User: How can a small protein grip a surface where aromatic side chains lie among charged groups and backbone that needs hydrogen-bond partners? The target is an ABC transporter from Lachnospiraceae, possibly a single domain, and the binder is a 63-residue minibinder.

Target: MIQLEHIKKTYGESVIFRDFSLEIQDGEWIELCGNSGVGKTTLLQMMMGFVCQDQGRILGVPKKISAVFQENRLFETFSVRKNLWLASPKESEKKRLEILKAMELFTYADQNVETLSGGQRRRVAIAMMLARNADLYVLDEAFQGLDDEIKEKVMQTVKESLTGKTAIFVTHSESERVFFGGRKVELLLTGNT

Starting binder: MRYITEKERKDIKKLYQEMLEKYLKLGYSEDDIFALLIEVLKEKYSESEEPPSPDEPVYMIDV

Modelled complex:
Amino acid sequence: MIQLEHIKKTYGESVIFRDFSLEIQDGEWIELCGNSGVGKTTLLQMMMGFVCQDQGRILGVPKKISAVFQENRLFETFSVRKNLWLASPKESEKKRLEILKAMELFTYADQNVETLSGGQRRRVAIAMMLARNADLYVLDEAFQGLDDEIKEKVMQTVKESLTGKTAIFVTHSESERVFFGGRKVELLLTGNT
Amino acid sequence: MRYITEKERKDIKKLYQEMLEKYLKLGYSEDDIFALLIEVLKEKYSESEEPPSPDEPVYMIDV
């Protein structure tokens, strides 16, 4: 169980959280909702340990976290296969290639990521997230930029792969929220509680 | 799991490029050279590190 207890966080004059509490059960999926700039990224950064809260406690966050960030975080001069290899070196090549096939990237396995389209790079990032064996999964606008047909296939693969895992989804798409069915957690710009 | 800074990502890319230049002409395959890179990274990043700055992009590797 992940517990955020009475979190306060400010950046200079900007109050991001005055008194924010949240509990996430093991195997629970949550939808983190709110307008841009309300504190979604700051919350994720605090949970991942990149940012310290000013007050309150964060307990029970797993050490093993796998994430897809809003921006792709890839080794662009490495091949697709080598990016997955670096993401999960203990995983078998067979399994990594199966993930690439599910992402419709198998035939691109030996291409450098820099030569791929934006949608293909996004699918590499998702494939890398799936290849890591983790206790918490974070999907920050993970499906943005995918065309409708491939997006449905990718989302189905993600849903199947993450069943029974703890996950946090950040998306502006109502259809994505309905598809994954996580508990809605709304962040408000004023009085976030 | 290890969070890699942008500087460290550039260092890893440069290291791999140097290893390719050195070892390909000695008859090693790219896969053999990348496996060696993985072993080097395991040794280099085996120790605990401070969390990265919030203003800095991070990359995730599992070495």
């Amino acid at each position: 169980m992940i517990q955020l207890e009475h979190i306060k966080k400010t950046y200079g004059e900007s109050v991001i959280f005055r008194d924010f509490s949240l509990e996430i059960q093991d195997g629970e999926w949550i939808e983190l909702c709110g307008n841009s700039g309300v504190g979604k990224t700051t919350l994720l950064q605090m949970m991942m340990g990149f940012v310290c809260q000013d007050q309150g406690r964060i307990l029970g966050v797993p050490k093993k976290i796998s994430a897809v960030f809003q921006e792709n975080r890839l080794f662009e001069t490495f091949s697709v296969r080598k990016n997955l290899w670096l993401a999960s070196p203990k995983e078998s090549e067979k399994k990594r290639l199966e993930i690439l096939k599910a992402m419709e990237l198998f035939t691109y396995a030996d291409q450098n990521v820099e030569t791929l389209s934006g949608g293909q790079r996004r699918r590499v990032a998702i494939a890398m997230m799936l290849a890591r064996n983790a206790d918490l999964y974070v999907l920050d606008e993970a499906f943005q930029g995918l065309d409708d047909e491939i997006k449905e296939k990718v989302m189905q693969t993600v849903k199947e792969s993450l069943t029974g895992k703890t996950a946090i989804f950040v998306t502006h798409s109502e259809s994505e929220r309905v598809f994954f069915g996580g508990r809605k957690v709304e962040l408000l710009l004023t009085g976030n509680t | 799991m290890r969070y890699i800074t942008e500087k460290e990502r550039k260092d890893i890319k440069k290291l791999y490029q140097e290893m390719l230049e050195k070892y390909l002409k000695l008859g090693y395959s790219e896969d053999d050279i990348f496996a060696l890179l993985i072993e080097v990274l395991k040794e280099k990043y085996s120790e605990s590190e401070e969390p990265p700055s919030p203003d800095e992009p991070v990359y995730m590797i599992d070495v």

Advisor: It has to cover the nonpolar surface without stranding polar groups away from water. The starting binder sets its two helices against target F75, F78 and W85, and runs its second strand past target F69 and R132. Every structure and outcome here is computed, so the verdicts reflect predicted interfaces rather than measured affinities.

User: What do K13R and D62Y do to the binder?

Advisor: Predicted affinity is much lower. Binder K13, in the first helix, originally forms a salt bridge with target E76 and touches F78, while binder loop residue D62 makes a backbone hydrogen bond with target L86. The mutant cannot be placed reliably, so neither mutation can be singled out.

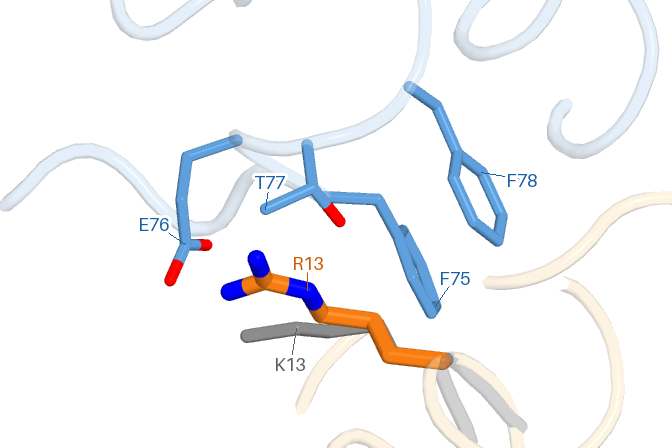
K13R laid onto the earlier pose, with the old side chain gray, the new one orange, and target F75, E76, T77 and F78 blue. Throughout, dashed lines are the polar contacts of just the one model drawn; some don't hold up in repeat predictions, and the text doesn't count them.

User: What about Y16F with P57K?

Advisor: This mutant is a far poorer predicted binder. In the starting design, Y16 on the first helix rests against target F78 and K82, and loop residue P57 meets target R73. The mutations remove a hydroxyl and a backbone constraint, but without a dependable pose the cause stays open.

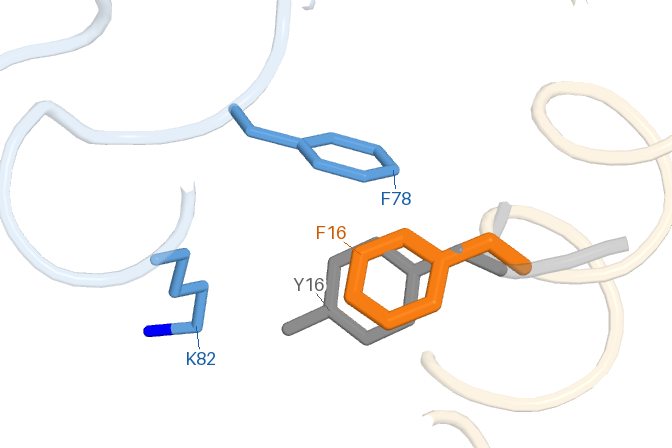
Y16F overlaid on the earlier pose beside target F78 and K82.

User: And M60Q, in the second strand?

Advisor: It is predicted to be neutral. Methionine lies against target S66, A67, F69 and R132. Glutamine keeps the R132 contact and hydrogen-bonds to that residue and to the target backbone at I65 and A67. Polar bonds seem to offset the lost packing, and the starting design remains the running best.

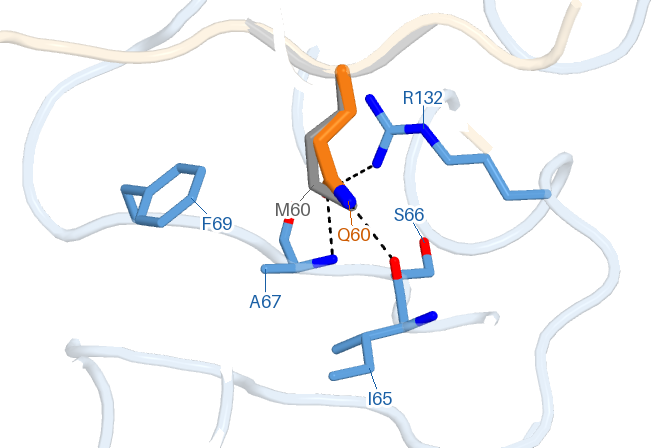
M60Q among target I65, S66, A67, F69 and R132.

User: How do I38W and P54T fare?

Advisor: They are computed to be strongly unfavorable. Binder I38, in the second helix, originally touches target L86 and P89, while binder loop residue P54 touches target V51 and bonds through its backbone to target Q45. Tryptophan may be too bulky, but no trustworthy pose emerges, and P54T could also contribute.

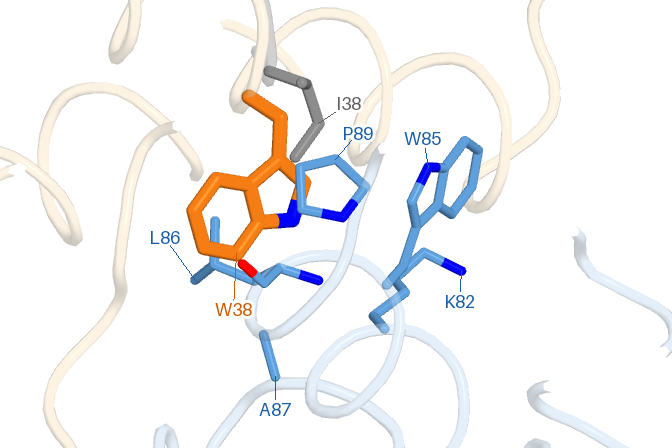
I38W superimposed on the earlier pose near target W85, L86 and P89.

User: What happens with K13E?

Advisor: Predicted affinity is higher, and this mutant becomes the running best. The salt bridge to target E76 disappears, but glutamate keeps the contact with target F78, adds F75 and T77, and hydrogen-bonds to the backbone of E76 and T77. A carboxylate can accept bonds from backbone NH groups, which probably outweighs having a like charge nearby.

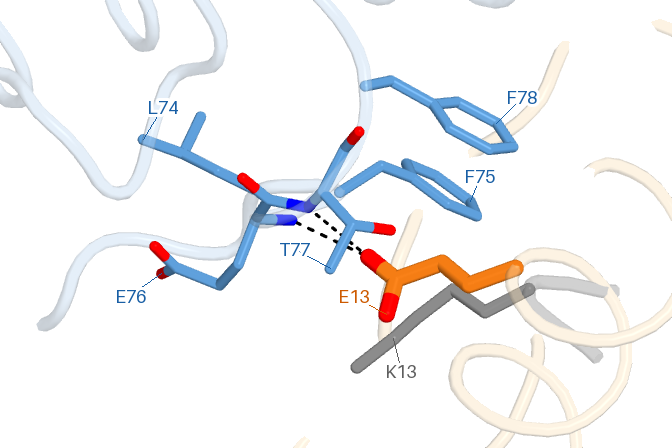
K13E beside target F75, E76, T77 and F78.

User: What about A35T, in the second helix?

Advisor: Predicted affinity is about the same. Alanine sits against target W85, whereas threonine only grazes it. The larger, more polar side chain appears to add nothing, so alanine stays.

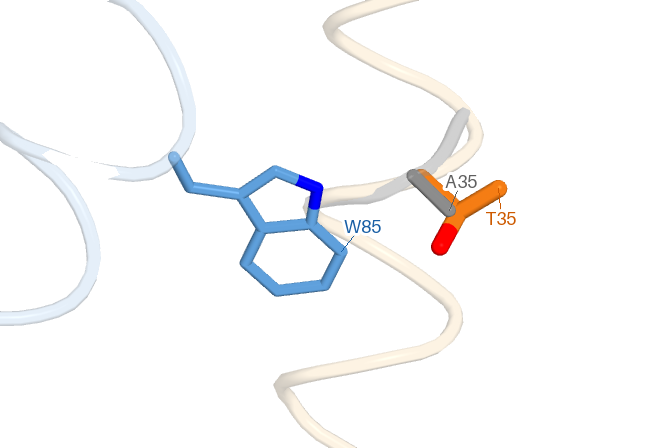
A35T next to target W85.

User: And E13L together with I38F?

Advisor: The mutant is predicted to bind much more weakly than the running best. Leucine still touches target F75 and F78 but cannot make glutamate's hydrogen bonds. Phenylalanine keeps isoleucine's contact with target P89 but loses the one with W85, and binder D31 parts from target R81 and W85. Either mutation could be responsible.

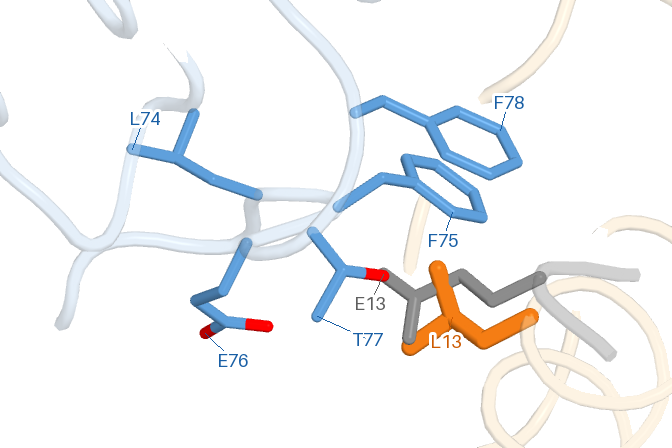
E13L with target F75, E76, T77 and F78.

User: What does D31E do?

Advisor: It is predicted to be neutral and is not kept. The longer acid on the second helix still touches target W85 but gives up the salt bridge to target R81, suggesting that this bridge is dispensable on its own.

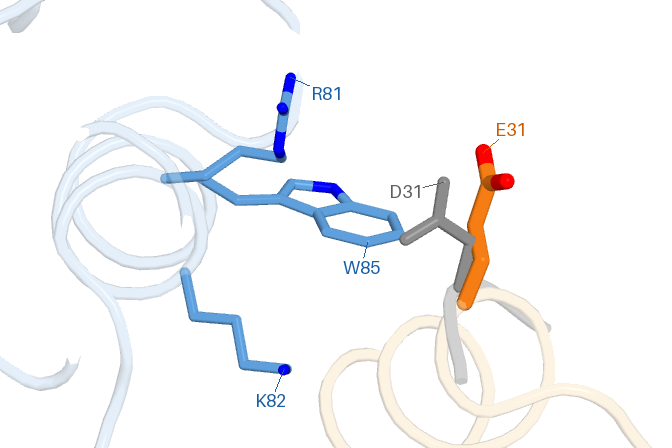
D31E near target R81, K82 and W85.

User: How about R9P and Y16K, both in the first helix?

Advisor: The pair is predicted to be severely deleterious. In the running best, binder R9 leans on target F75, and binder Y16 on target F78 and K82. The mutant's placement is too uncertain to read contacts from. Proline may disrupt the helix, and losing the aromatic ring may also matter.

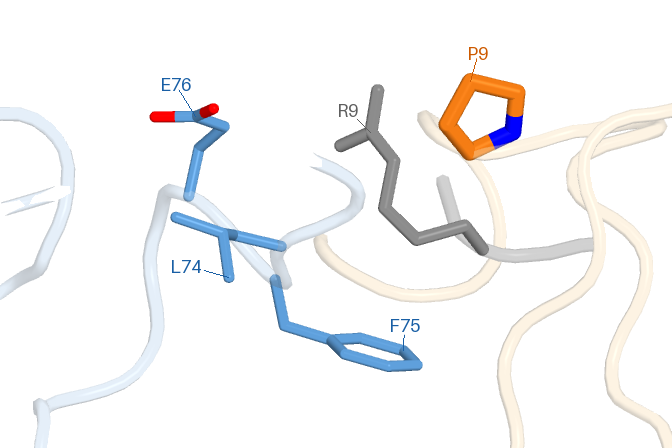
R9P laid onto the earlier pose by target L74, F75 and E76.

User: And R9Q with F34E?

Advisor: Predicted affinity is far lower. Binder Q9 preserves the contact with target F75. Binder F34, on the second helix, spans target F78, K82 and W85; glutamate gains a salt bridge to K82 but loses F78. Binder D31 and A35 also leave target W85. Loss of the ring is a plausible cause, though this pair does not isolate it.

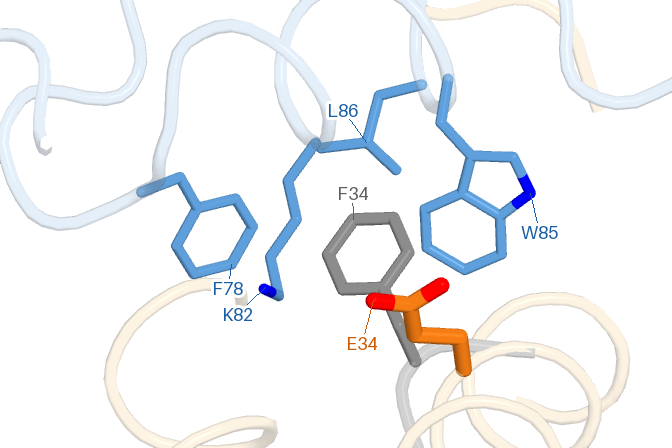
F34E among target F78, K82, W85 and L86.

User: What about F34R alone?

Advisor: It is computed to be highly unfavorable. Of phenylalanine's partners, arginine retains only target W85. Binder L37 gains a contact with that tryptophan, but binder I12 loses target F78 and binder E13 loses target T77. This single mutation suggests that the ring helps seat both helices, and a positive charge probably sits poorly beside target K82.

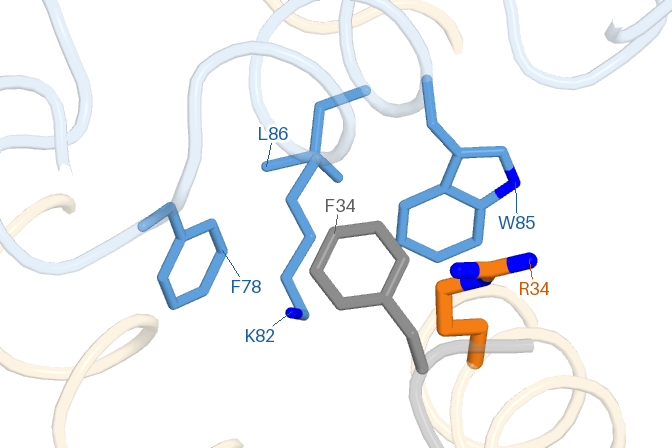
F34R with target F78, K82, W85 and L86.

User: What comes of M60Y plus V63M?

Advisor: The mutant is a poorer predicted binder. Tyrosine keeps target R132 but loses S66, A67 and F69, perhaps because a rigid ring fits less readily than methionine. At the binder's end, V63 brushes target L86, whereas M63 finds no lasting partner. Binder D62 also loses its backbone bond to target L86. The two mutations' effects cannot be separated.

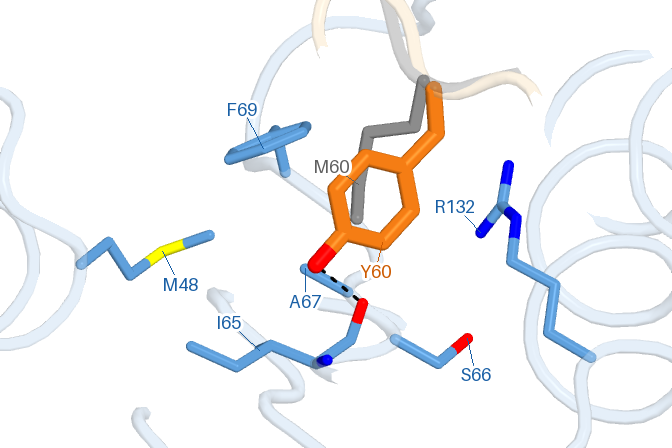
M60Y near target S66, A67, F69 and R132.

User: And F34I with Y59F?

Advisor: Together they are predicted to be strongly deleterious. On the second strand, binder F59 touches target R73 and L74 just as tyrosine does. Binder I34 keeps target K82 and W85 but misses F78, which binder I12 also loses, and binder I61 leaves target L86. Hydrophobicity alone may be insufficient at position 34, although Y59F could share the blame.

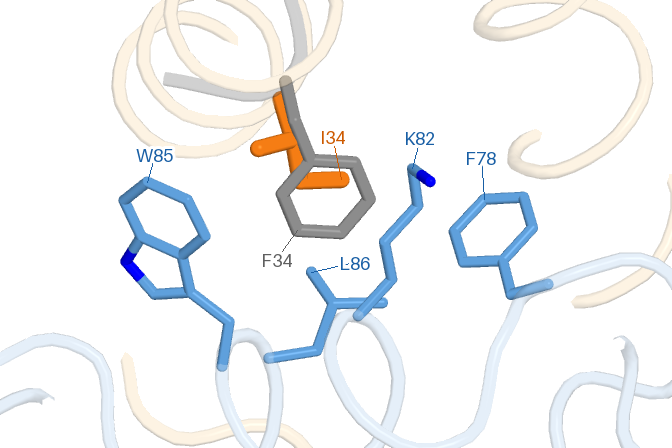
F34I beside target F78, K82, W85 and L86.

User: What happens when P57K and M60Q are combined?

Advisor: This mutant is predicted to bind more tightly, so both mutations join K13E in the running best. Lysine maintains proline's contact with target R73. Glutamine again trades some of methionine's packing for hydrogen bonds to target R132 and the backbone of I65 and A67, and binder P54 regains a backbone bond to target Q45. M60Q alone is neutral in the starting design, so the gain may come from P57K or from the combination.

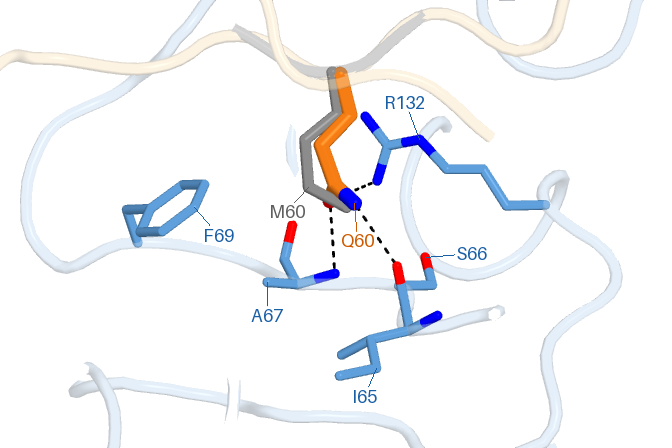
M60Q with target I65, S66, A67, F69 and R132.

User: How do E30Q and Q60A compare with that?

Advisor: Predicted affinity is much lower. Binder E30, on the second helix, forms a salt bridge with target K82, which uncharged glutamine scarcely reaches. Alanine at binder position 60 loses the hydrogen bonds and only skims target R132. Binder D31 and A35 also slip from target W85. Polar contacts vanish in separate regions, and either loss may matter.

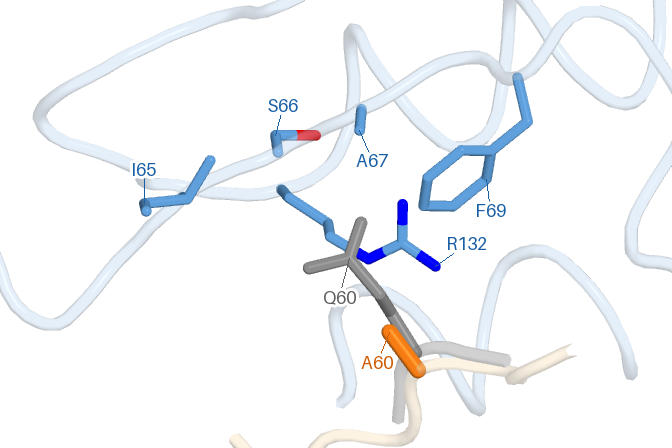
Q60A near target I65, A67 and R132.

User: What about I12L with F34E?

Advisor: The result is a far poorer predicted binder. On the first helix, leucine retains isoleucine's contacts with target F75 and F78. Binder E34 again bridges to target K82 and touches W85 while losing F78. New contacts from binder Y16 to target K82 and from binder L37 to target W85 apparently cannot compensate. The other mutants at position 34 make F34E the likelier cause.

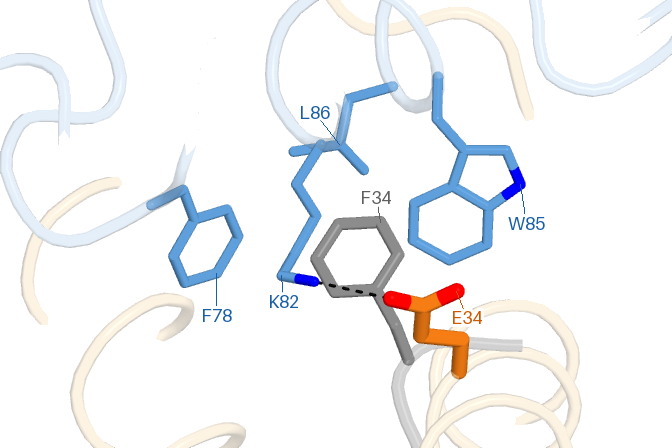
F34E beside target F78, K82, W85 and L86.

User: And Q60V by itself?

Advisor: It is computed to be unfavorable. Valine touches target R132 but cannot reproduce glutamine's hydrogen bonds, and binder V58 loses target F69. Since methionine and glutamine perform similarly, this position seems to suit a long, flexible side chain that reaches toward target A67.

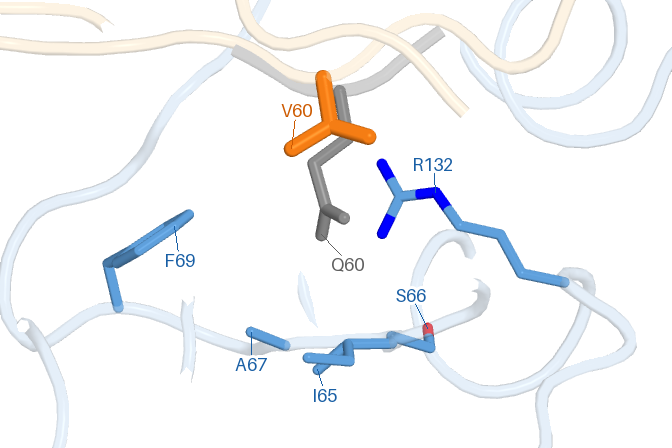
Q60V among target I65, A67, F69 and R132.

User: What does P54Q do?

Advisor: Predicted affinity is essentially unchanged, so proline stays. Glutamine keeps the loop's contact with target V51 and exchanges the backbone bond to target Q45 for a hydrogen bond to target Y11, apparently an even trade.

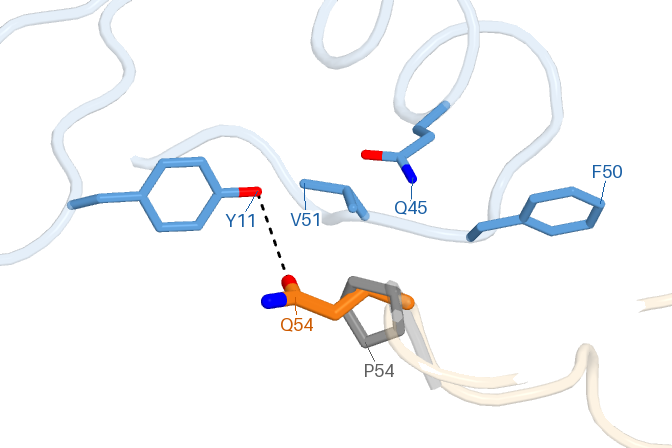
P54Q with target Y11, Q45, F50 and V51.

User: Which design is best overall, and what does this target want from a binder?

Advisor: The best carries K13E, P57K and M60Q. It is a far better predicted binder than the start, and its interface is modelled with confidence.

Final binder: MRYITEKERKDIEKLYQEMLEKYLKLGYSEDDIFALLIEVLKEKYSESEEPPSPDEKVYQIDV

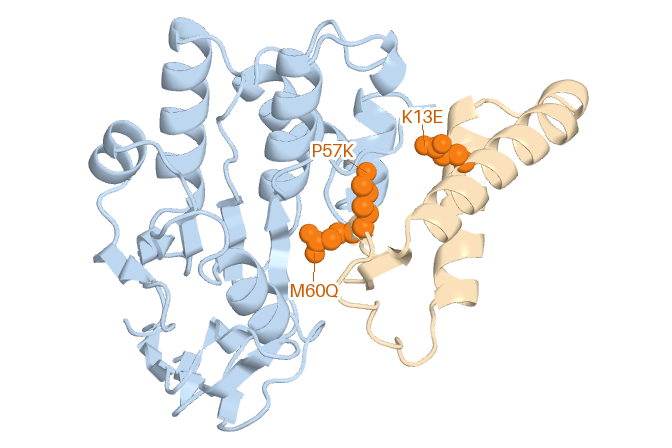
The whole final complex, with the target pale blue, the binder pale orange, and the side chains changed by K13E, P57K and M60Q as orange spheres.

The predictions favor a nonpolar core with well-placed hydrogen bonds around it. An aromatic ring at binder position 34 spans target F78, K82 and W85. Binder I12, Y16, I38 and I61 extend that cover across target F75, F78 and L86, though their individual contributions are not isolated.

At binder position 13, glutamate bonded to the target backbone at E76 and T77 is preferred to a salt-bridging lysine. Binder position 60 suits a long, flexible side chain, with glutamine doing best when accompanied by K57, which lies against target R73. Binder acids E30 and D31 complement target K82 and R81, although the R81 bridge appears expendable. Binder positions 31, 35 and 54 each tolerate a substitution without gain.

The predictions argue against putting a charge at position 34, even one that makes a salt bridge, and against shortening residue 60. From paired mutations only, they also caution against isoleucine at 34, aromatic rings at 38 or 60, leucine at 13, and proline in the first helix.